The target was a PqqD family chaperone of lasso peptide biosynthesis from Desulfobacteraceae.

Target sequence: MILDTKVTRSDEVLTSEVDGEVVMMSIDAGTYSGLDAIGSKIWELLEKPITVSEICDIMMSRYDVERDVCEKDVLSFLEDLASDNTIRIVDADR

Starting antibody Fv, numbered sequentially along each chain: VH: QVQLQHSGGGLEQPGGSLRISCAASGFTHTNLESSWVRQAPGKGLQWVSTISASSRVFHYADSVRGRFTVSRDTSKNMVYLQMNSLRVEDTALYYCVKRDGVKQFWGQGTLVTVSS VL: DIQMTQSPATLSVSPGETVTLSCRASQSISNKLAWYRHKAGQAPMILVSGASTLQSGAPARFSGSGYGTEFTLTITSLQSEDFAVYYCLQWYRQEWTFGQGTKVEVK

The two are predicted to dock like this:
């Protein structure tokens, strides 16, 4: 996954929110996940397809963080979600 | 030298709470996927919980969901397991495990005993 | 979740023998499988990860193979310390699953 990668939520995820934090169940994997506050804010951005770079632009506008730290943190989080099948990569071909 | 040092185990009563800790030293990366694994007397290994490398995704076994909370303090290289509403069935040797690609590193374990 | 089934449940063998242990996953886990030796009173010792990669500190008599759903661990020339319980672990997903274990005991 790189900065130009476009991602969005998987259609197979049920979610709820507890005190501003997302709780997820993947129907396909039959698994349960919780997200922290920052992860939940990033999750809000994934409702529509968005690039990693665009997520970082938004997060830096909200938080005092260096660009390279933000990019590493966002990529690491998105890789975690991809491994749980809760997001998918949007590309032009199959 | 990579080391995982446990602390916080001990004896508690049913319904009580306990926090166990895992201190990491000698690792190249401070934020690795970290898991708690337990073994009850006479039983096999049972996965309990995982905190992701990003520290933003959490997973729990059904038997502990809603009672246990995994967390990390990156500044101290610590991973914690907060255990609430303890049951006799939670009695076990608890291991902290970190994964770095194909490599997995285990601590020596800390004993948690829950009995009246 | 991903079920891991080990066979046999118990294996009675003599020192110096060569044995093969099996682990089956309920769905493909690629090569994301590890083998552990667990002796009473000690932390589990990782032997093989990534299905076939011998881990640092693991004796050369251990070798692993497999991909997808079928995996094996081979121990050549069993030593006294090899009489223990062996677990397979899938780490394909962050919700880990251990097999139920194979006990290797002296005949």
């Amino acid at each position: 996954m790189i900065l130009d990668t476009k991602v969005t939520r998987s259609d197979e995820v049920l979610t709820s929110e507890v005190d501003g934090e997302v709780v997820m169940m993947s129907i396909d994997a039959g698994t349960y996940s919780g997200l922290d506050a920052i992860g939940s804010k990033i999750w809000e951005l994934l409702e529509k397809p968005i690039t990693v770079s665009e997520i970082c632009d938004i997060m830096m506008s909200r938080y005092d963080v260096e660009r390279d730290v933000c990019e590493k943190d966002v990529l690491s989080f998105l890789e975690d979600l991809a491994s749980d099948n809760t997001i998918r990569i949007v590309d032009a071909d199959r | 030298q990579v080391q995982l040092q446990h602390s916080g185990g001990g004896l508690e009563q049913p319904g009580g709470s306990l926090r166990i800790s895992c201190a990491a030293s000698g690792f190249t990366h401070t934020n690795l996927e970290s898991s708690w694994v337990r073994q009850a007397p006479g039983k096999g290994l049972q996965w309990v919980s995982t905190i992701s490398a990003s520290s933003r995704v959490f997973h729990y076994a059904d038997s502990v969901r809603g009672r246990f909370t995994v967390s990390r303090d990156t500044s101290k290289n610590m991973v914690y397991l907060q255990m609430n509403s303890l049951r006799v069935e939670d009695t076990a040797l608890y291991y902290c495990v970190k994964r770095d690609g194909v490599k997995q590193f285990w601590g020596q374990g800390t004993l948690v005993t829950v009995s009246s | 979740d991903i079920q891991m089934t080990q066979s046999p449940a118990t294996l009675s063998v003599s020192p110096g023998e060569t044995v093969t242990l099996s682990c089956r996953a309920s769905q493909s886990i690629s090569n994301k499988l590890a083998w552990y030796r667990h002796k009473a009173g000690q932390a589990p010792m990782i032997l093989v990860s990534g299905a076939s990669t011998l881990q640092s500190g693991a004796p050369a008599r251990f070798s692993g193979s497999g991909y997808g759903t079928e995996f094996t661990l081979t121990i050549t020339s069993l030593q006294s310390e090899d009489f223990a319980v062996y677990y397979c672990l899938q780490w394909y997903r962050q919700e880990w699953t251990f097999g139920q274990g194979t006990k290797v005991e002296v005949k």

All structures and binding outcomes described here were computational predictions, not measurements.

## Variant 1: VH position 57

The starting design served as the first template, and VH valine 57 in CDR-H2 was changed to proline. The valine had rested against target Leu35 and Phe77. The substitution was predicted to impair binding severely, and the complex could not be modelled reliably. Although also nonpolar, proline restricts the backbone and lacks an amide hydrogen. It may have distorted a segment in which both flanking residues formed main-chain hydrogen bonds with the target.

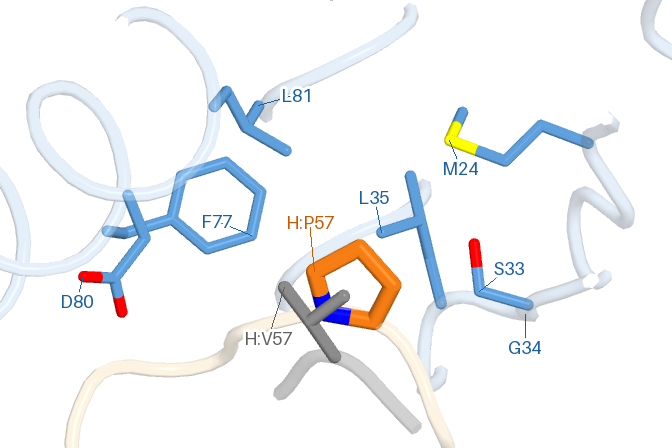
VH valine 57 to proline near target Leu35 and Phe77, with the old side chain in gray, the new one in orange and target residues in blue. Dashes in these pictures mark polar contacts in a single prediction; some don't hold up in repeat predictions, and the text doesn't count them.

## Variant 2: VH position 53

VH alanine 53, which only grazed target Ser76 and Asp80, was changed to arginine. This was expected to help binding, and the variant became the template. Arg53 made the same marginal contacts, so no direct interaction explained the gain. Its positive charge may have complemented this acidic face of the target from a distance.

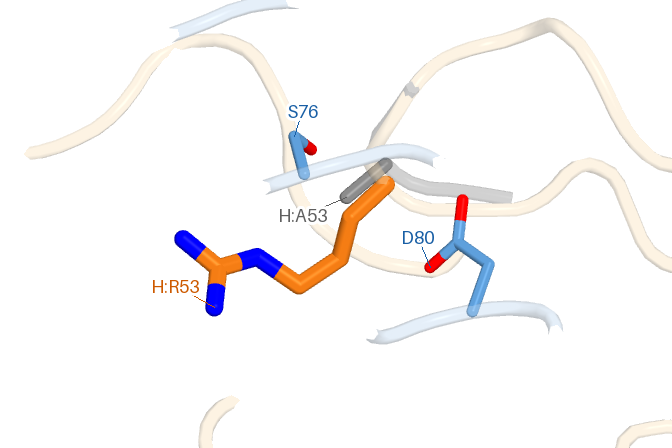
VH alanine 53 to arginine, with target Ser76 and Asp80.

## Variant 3: VH position 55

VH serine 55 lay in the middle of CDR-H2, in slight contact with target Asp36, and was changed to proline. A large impairment of binding was predicted, and the template was retained. Pro55 had no consistent contact with the target. Since the serine had touched so little, the likelier cause was a backbone constraint that displaced its neighbours, VH Ser54 and Arg56.

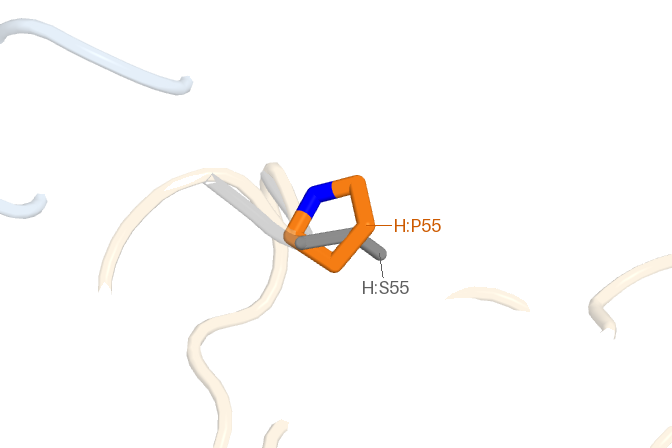
VH serine 55 to proline, with no target residue near enough to be drawn.

## Variant 4: VH position 56

VH arginine 56 was changed to tyrosine. The arginine had formed a salt bridge and a main-chain hydrogen bond with target Asp36, while lying against Ile38 and Phe77. The substitution was expected to hurt binding badly and was not kept. No dependable binding geometry emerged. Tyrosine offers nonpolar surface, but it probably could not replace a flexible side chain that ended in a positive charge.

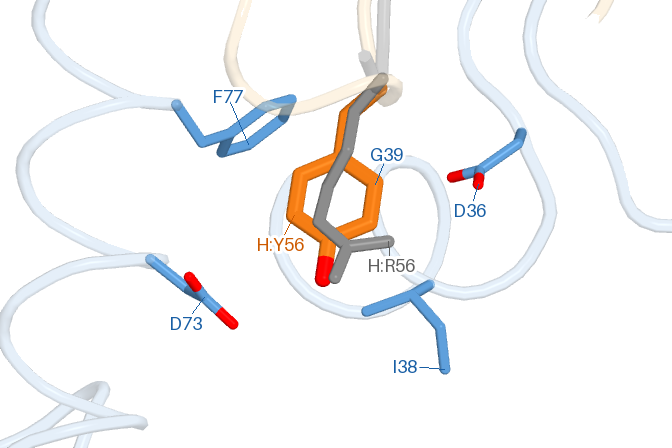
VH arginine 56 to tyrosine, with target Asp36, Ile38, Asp73 and Phe77.

## Variant 5: VH position 53

VH arginine 53, at the fringe of target Ser76 and Asp80, was changed to glycine. Binding was predicted to be greatly impaired, so Arg53 stayed. The glycine still brushed both residues, leaving the result unexplained by contacts. Removal of the charge, together with greater backbone freedom, may have made the loop less suited to the target.

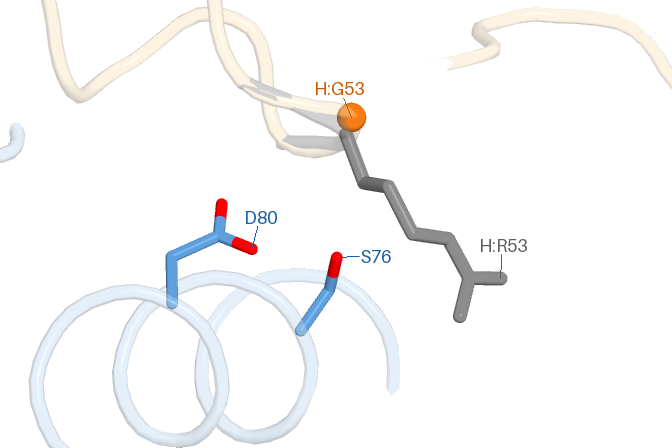
VH arginine 53 to glycine, with target Ser76 and Asp80.

## Variant 6: VH position 54

VH serine 54 was changed to glutamine. The serine had sat against Ser76 and Phe77 on a target helix, hydrogen bonding to Asp80 through both its side chain and its backbone. The change was predicted to impair binding heavily and was discarded. The antibody could not be placed with confidence. Glutamine can donate hydrogen bonds, but it was probably too long to do so this close to the helix.

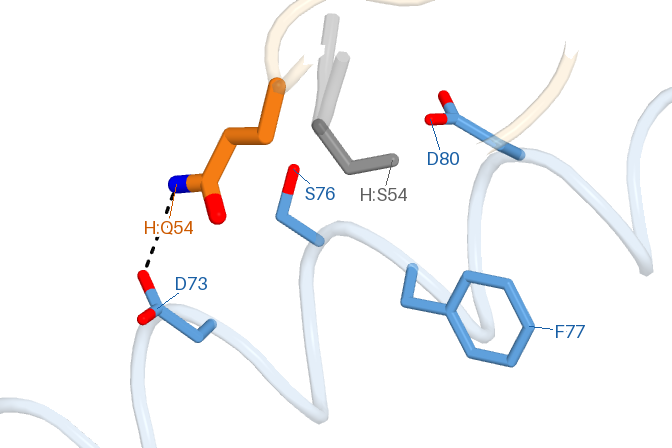
VH serine 54 to glutamine, with target Asp73, Ser76, Phe77 and Asp80.

## Variant 7: VH position 54

VH serine 54, the hydrogen-bond partner of target Asp80, was next changed to glutamate. This was expected to hurt binding severely, and the template stood. The modelled arrangement was again uncertain. Glutamate presumably shared the size problem of glutamine, while also replacing a donor with a negative charge beside an aspartate.

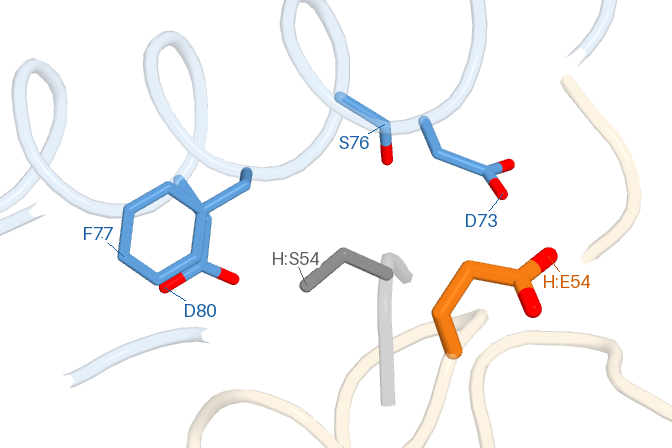
VH serine 54 to glutamate, with target Asp73, Ser76, Phe77 and Asp80.

## Variant 8: VH position 59

VH histidine 59 was changed to leucine. The histidine had contacted target Ser33 and formed hydrogen bonds with Asp84 and the backbone of Tyr32. The prediction was for substantially impaired binding, and histidine was retained. No reliable complex was obtained. A leucine side chain cannot form hydrogen bonds, so it probably left these polar groups without a partner.

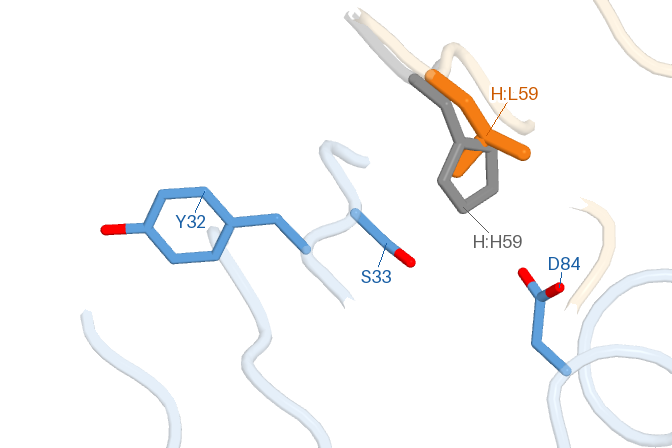
VH histidine 59 to leucine, superposed on the template's pose, with target Tyr32, Ser33 and Asp84.

## Variant 9: VH position 54

VH serine 54 was changed to glycine, removing the side chain that met target Ser76, Phe77 and Asp80. The substitution was expected to hurt binding greatly and was not carried forward. Gly54 kept no stable contact with the target. Small size alone therefore seemed insufficient, and the serine hydroxyl probably helped hold the loop against Asp80.

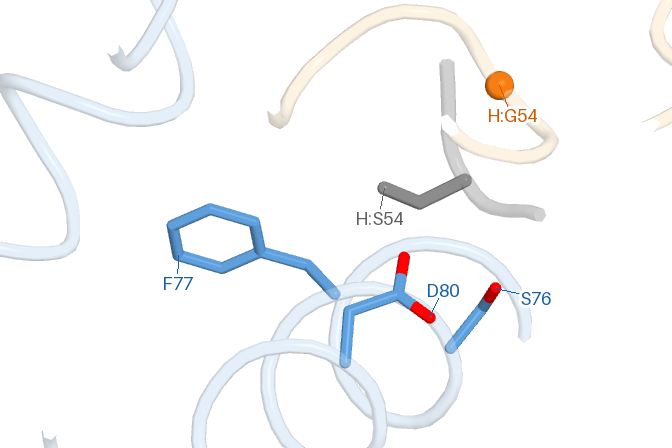
VH serine 54 to glycine, with target Ser76, Phe77 and Asp80.

## Variant 10: VH position 58

VH phenylalanine 58 was changed to aspartate. Its main chain had paired with that of target Gly34, and it had lain against Leu35 and Asp36. A large loss of binding was predicted, leaving the template unchanged. The position of the antibody was poorly defined. The new carboxylate may have been repelled by target Asp36, and aspartate is also poorly suited to strand-like backbone pairing.

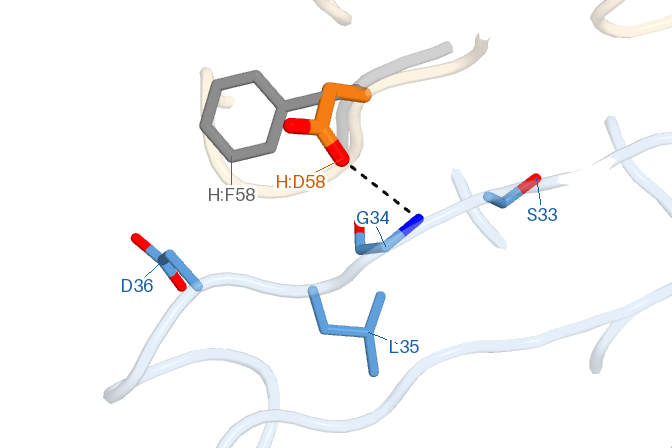
VH phenylalanine 58 to aspartate, with target Gly34, Leu35 and Asp36.

## Variant 11: VL position 95

VL glutamate 95 in CDR-L3 was changed to alanine. The glutamate touched target Thr31 and, in the starting design, had also been close to the like-charged Asp84. This substitution was predicted to improve binding and joined VH Arg53 in the template. Ala95 still touched Thr31, and the adjacent VL Gln94 gained a hydrogen bond to the backbone of target Asp80. Removing a negative charge near an acidic surface was a plausible source of the benefit.

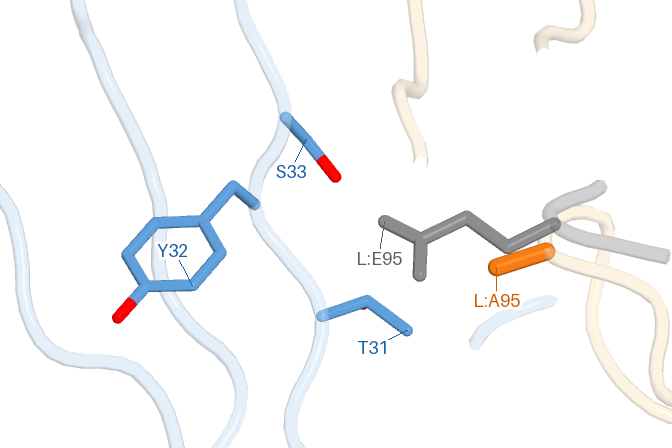
VL glutamate 95 to alanine, with target Thr31, Tyr32 and Ser33.

## Variant 12: VH position 56

VH arginine 56 was changed to glutamate. In the updated template, the arginine formed salt bridges with target Asp73 as well as Asp36, and still contacted Ile38 and Phe77. The charge reversal was expected to hurt binding severely and was dropped. It yielded no trustworthy model of the complex. As with tyrosine, the positive charge was lost, and here attraction to the aspartates probably turned into repulsion.

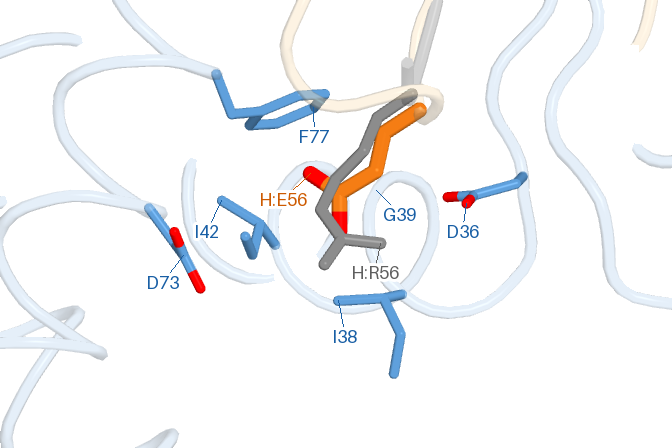
VH arginine 56 to glutamate, with target Asp36, Ile38, Asp73 and Phe77.

## Variant 13: VH position 55

VH serine 55, which only skimmed target Asp36, was changed to glycine. Predicted binding was essentially unchanged, and the template kept its serine. Gly55 made faint contact with target Asp36 and Asp80. The side chain thus appeared dispensable, consistent with the earlier proline having acted through the backbone.

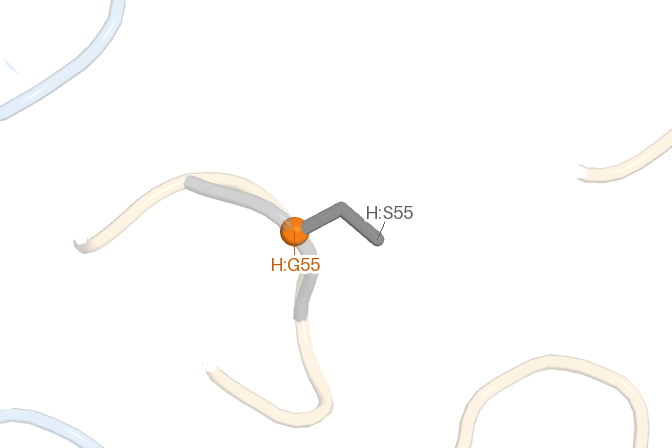
VH serine 55 to glycine, with no target residue close enough to appear.

## Variant 14: VH position 54

VH serine 54, set against target Ser76 and Phe77 and hydrogen bonded to Asp80, was changed to threonine. The added methyl group was predicted to impair binding greatly, so serine remained.

Thr54 preserved the hydrogen bonds to Asp80 and the contact with Ser76, but no longer met Phe77. Elsewhere, VH Arg56 lost its salt bridge to target Asp73, and VL Asp1 exchanged a main-chain hydrogen bond with target Ala29 for contact with Gly30. These changes suggested that the branched side chain had shifted the antibody. Taken with the other substitutions here, the result pointed to a need for both a hydroxyl and minimal bulk.

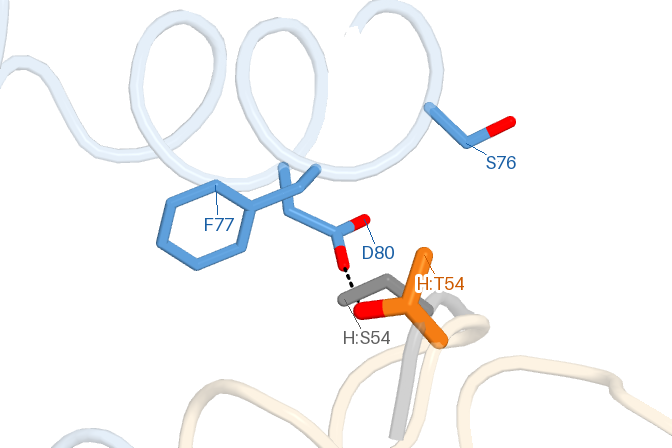
VH serine 54 to threonine, with target Ser76, Phe77 and Asp80.

## Variant 15: VH position 56

VH arginine 56 to tyrosine was repeated, this time in the template containing VL Ala95. The arginine had bridged target Asp36 and Asp73 while resting on Ile38 and Phe77. Once more, the substitution was expected to hurt binding badly and was not adopted. The complex remained unresolved, suggesting that the VL change could not compensate for the missing salt bridges.

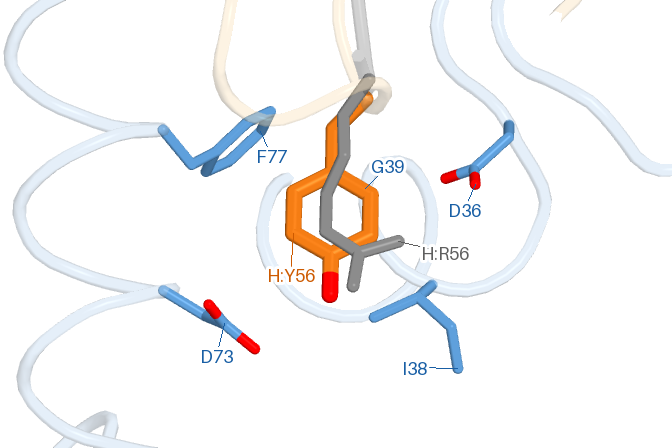
VH arginine 56 to tyrosine in the VL Ala95 background, with target Asp36, Ile38, Asp73 and Phe77.

## Variant 16: VH position 52

VH serine 52, which touched and hydrogen bonded to target Asp80, was changed to lysine. Improved binding was predicted, and the variant became the template.

Lys52 gave up that hydrogen bond but lay along Asp80, reaching further to form a hydrogen bond with target Ser83 and a salt bridge with Asp84. VH Val57 also gained contact with Asp80. Meanwhile, VL Gln94 lost its hydrogen bonds to target Asp80 and Ser83, and VL Asp1 lost its bond to Ala29. The new charge pairing at the end of the target helix apparently outweighed these losses.

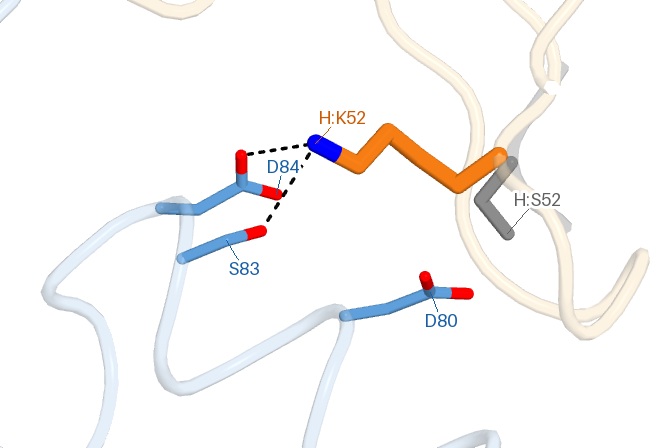
VH serine 52 to lysine, with target Asp80, Ser83 and Asp84.

## Variant 17: VH position 58

VH phenylalanine 58 was changed to methionine. The phenylalanine had lain along target Gly34, Leu35 and Asp36, with a main-chain hydrogen bond to Gly34. The substitution was expected neither to help nor to hurt binding appreciably, and Phe58 was kept. Met58 preserved the hydrogen bond but lost the other contacts. The backbone pairing therefore seemed more important than the ring, and the earlier aspartate had more likely introduced an unfavorable group than removed an essential one.

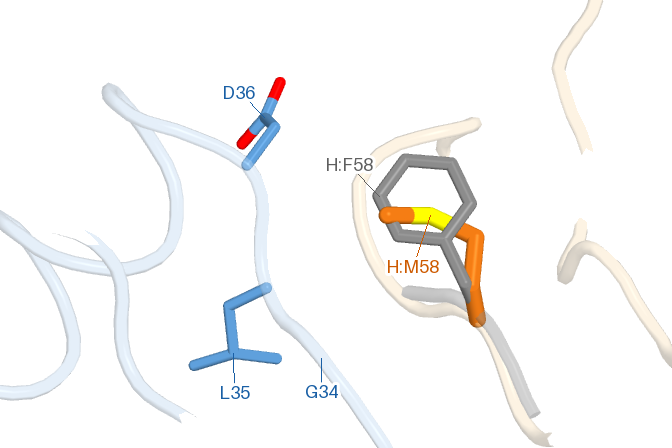
VH phenylalanine 58 to methionine, with target Gly34, Leu35 and Asp36.

## Final design and target preferences

The best design was variant 16, which combined VH serine 52 to lysine, VH alanine 53 to arginine and VL glutamate 95 to alanine. It was predicted to improve binding greatly over the starting design, and its interface was modelled with confidence.

Final sequence: VH: QVQLQHSGGGLEQPGGSLRISCAASGFTHTNLESSWVRQAPGKGLQWVSTIKRSSRVFHYADSVRGRFTVSRDTSKNMVYLQMNSLRVEDTALYYCVKRDGVKQFWGQGTLVTVSS VL: DIQMTQSPATLSVSPGETVTLSCRASQSISNKLAWYRHKAGQAPMILVSGASTLQSGAPARFSGSGYGTEFTLTITSLQSEDFAVYYCLQWYRQAWTFGQGTKVEVK

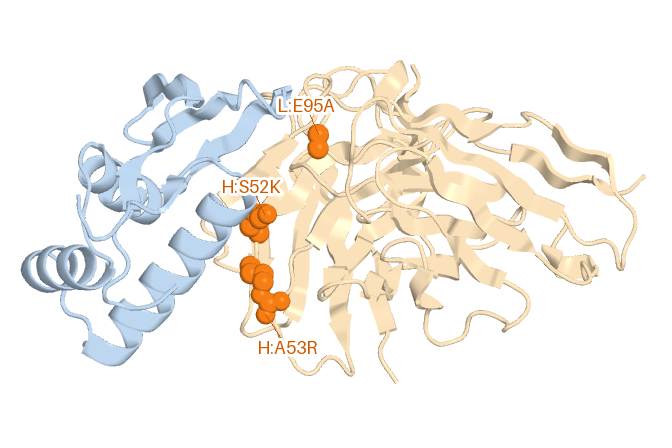
The final complex, with the target in pale blue, the antibody in pale orange and the side chains that differ from the start as orange spheres.

In the model, CDR-H2 carried most of the interface. VH Arg56, Phe58 and the framework residue Tyr60 formed main-chain hydrogen bonds with target Asp36, Gly34 and Tyr32, respectively, while VH residues 52 to 54 met the helix bearing Asp80. VH Arg65 also contacted target Tyr32, and VL Arg93 and Gln94 touched target Ala29 and Thr31.

The predictions favored positive charge against this acidic surface: arginine at VH 56 for target Asp36 and Asp73, lysine at VH 52 for Asp84, and arginine at VH 53, whose only hydrogen bond to the target came from its backbone. They also favored the small hydroxyl of VH Ser54 against Asp80, nonpolar VH Val57 against Leu35 and Phe77, hydrogen-bonding VH His59 near Ser33 and Asp84, and neutral alanine over glutamate at VL 95. Glycine was tolerated at VH 55 and methionine at VH 58. The predictions disfavored acidic residues at VH 54, 56 and 58, proline at VH 55 and 57, glycine at VH 53 and 54, tyrosine at VH 56, leucine at VH 59, and even slight added bulk at VH 54.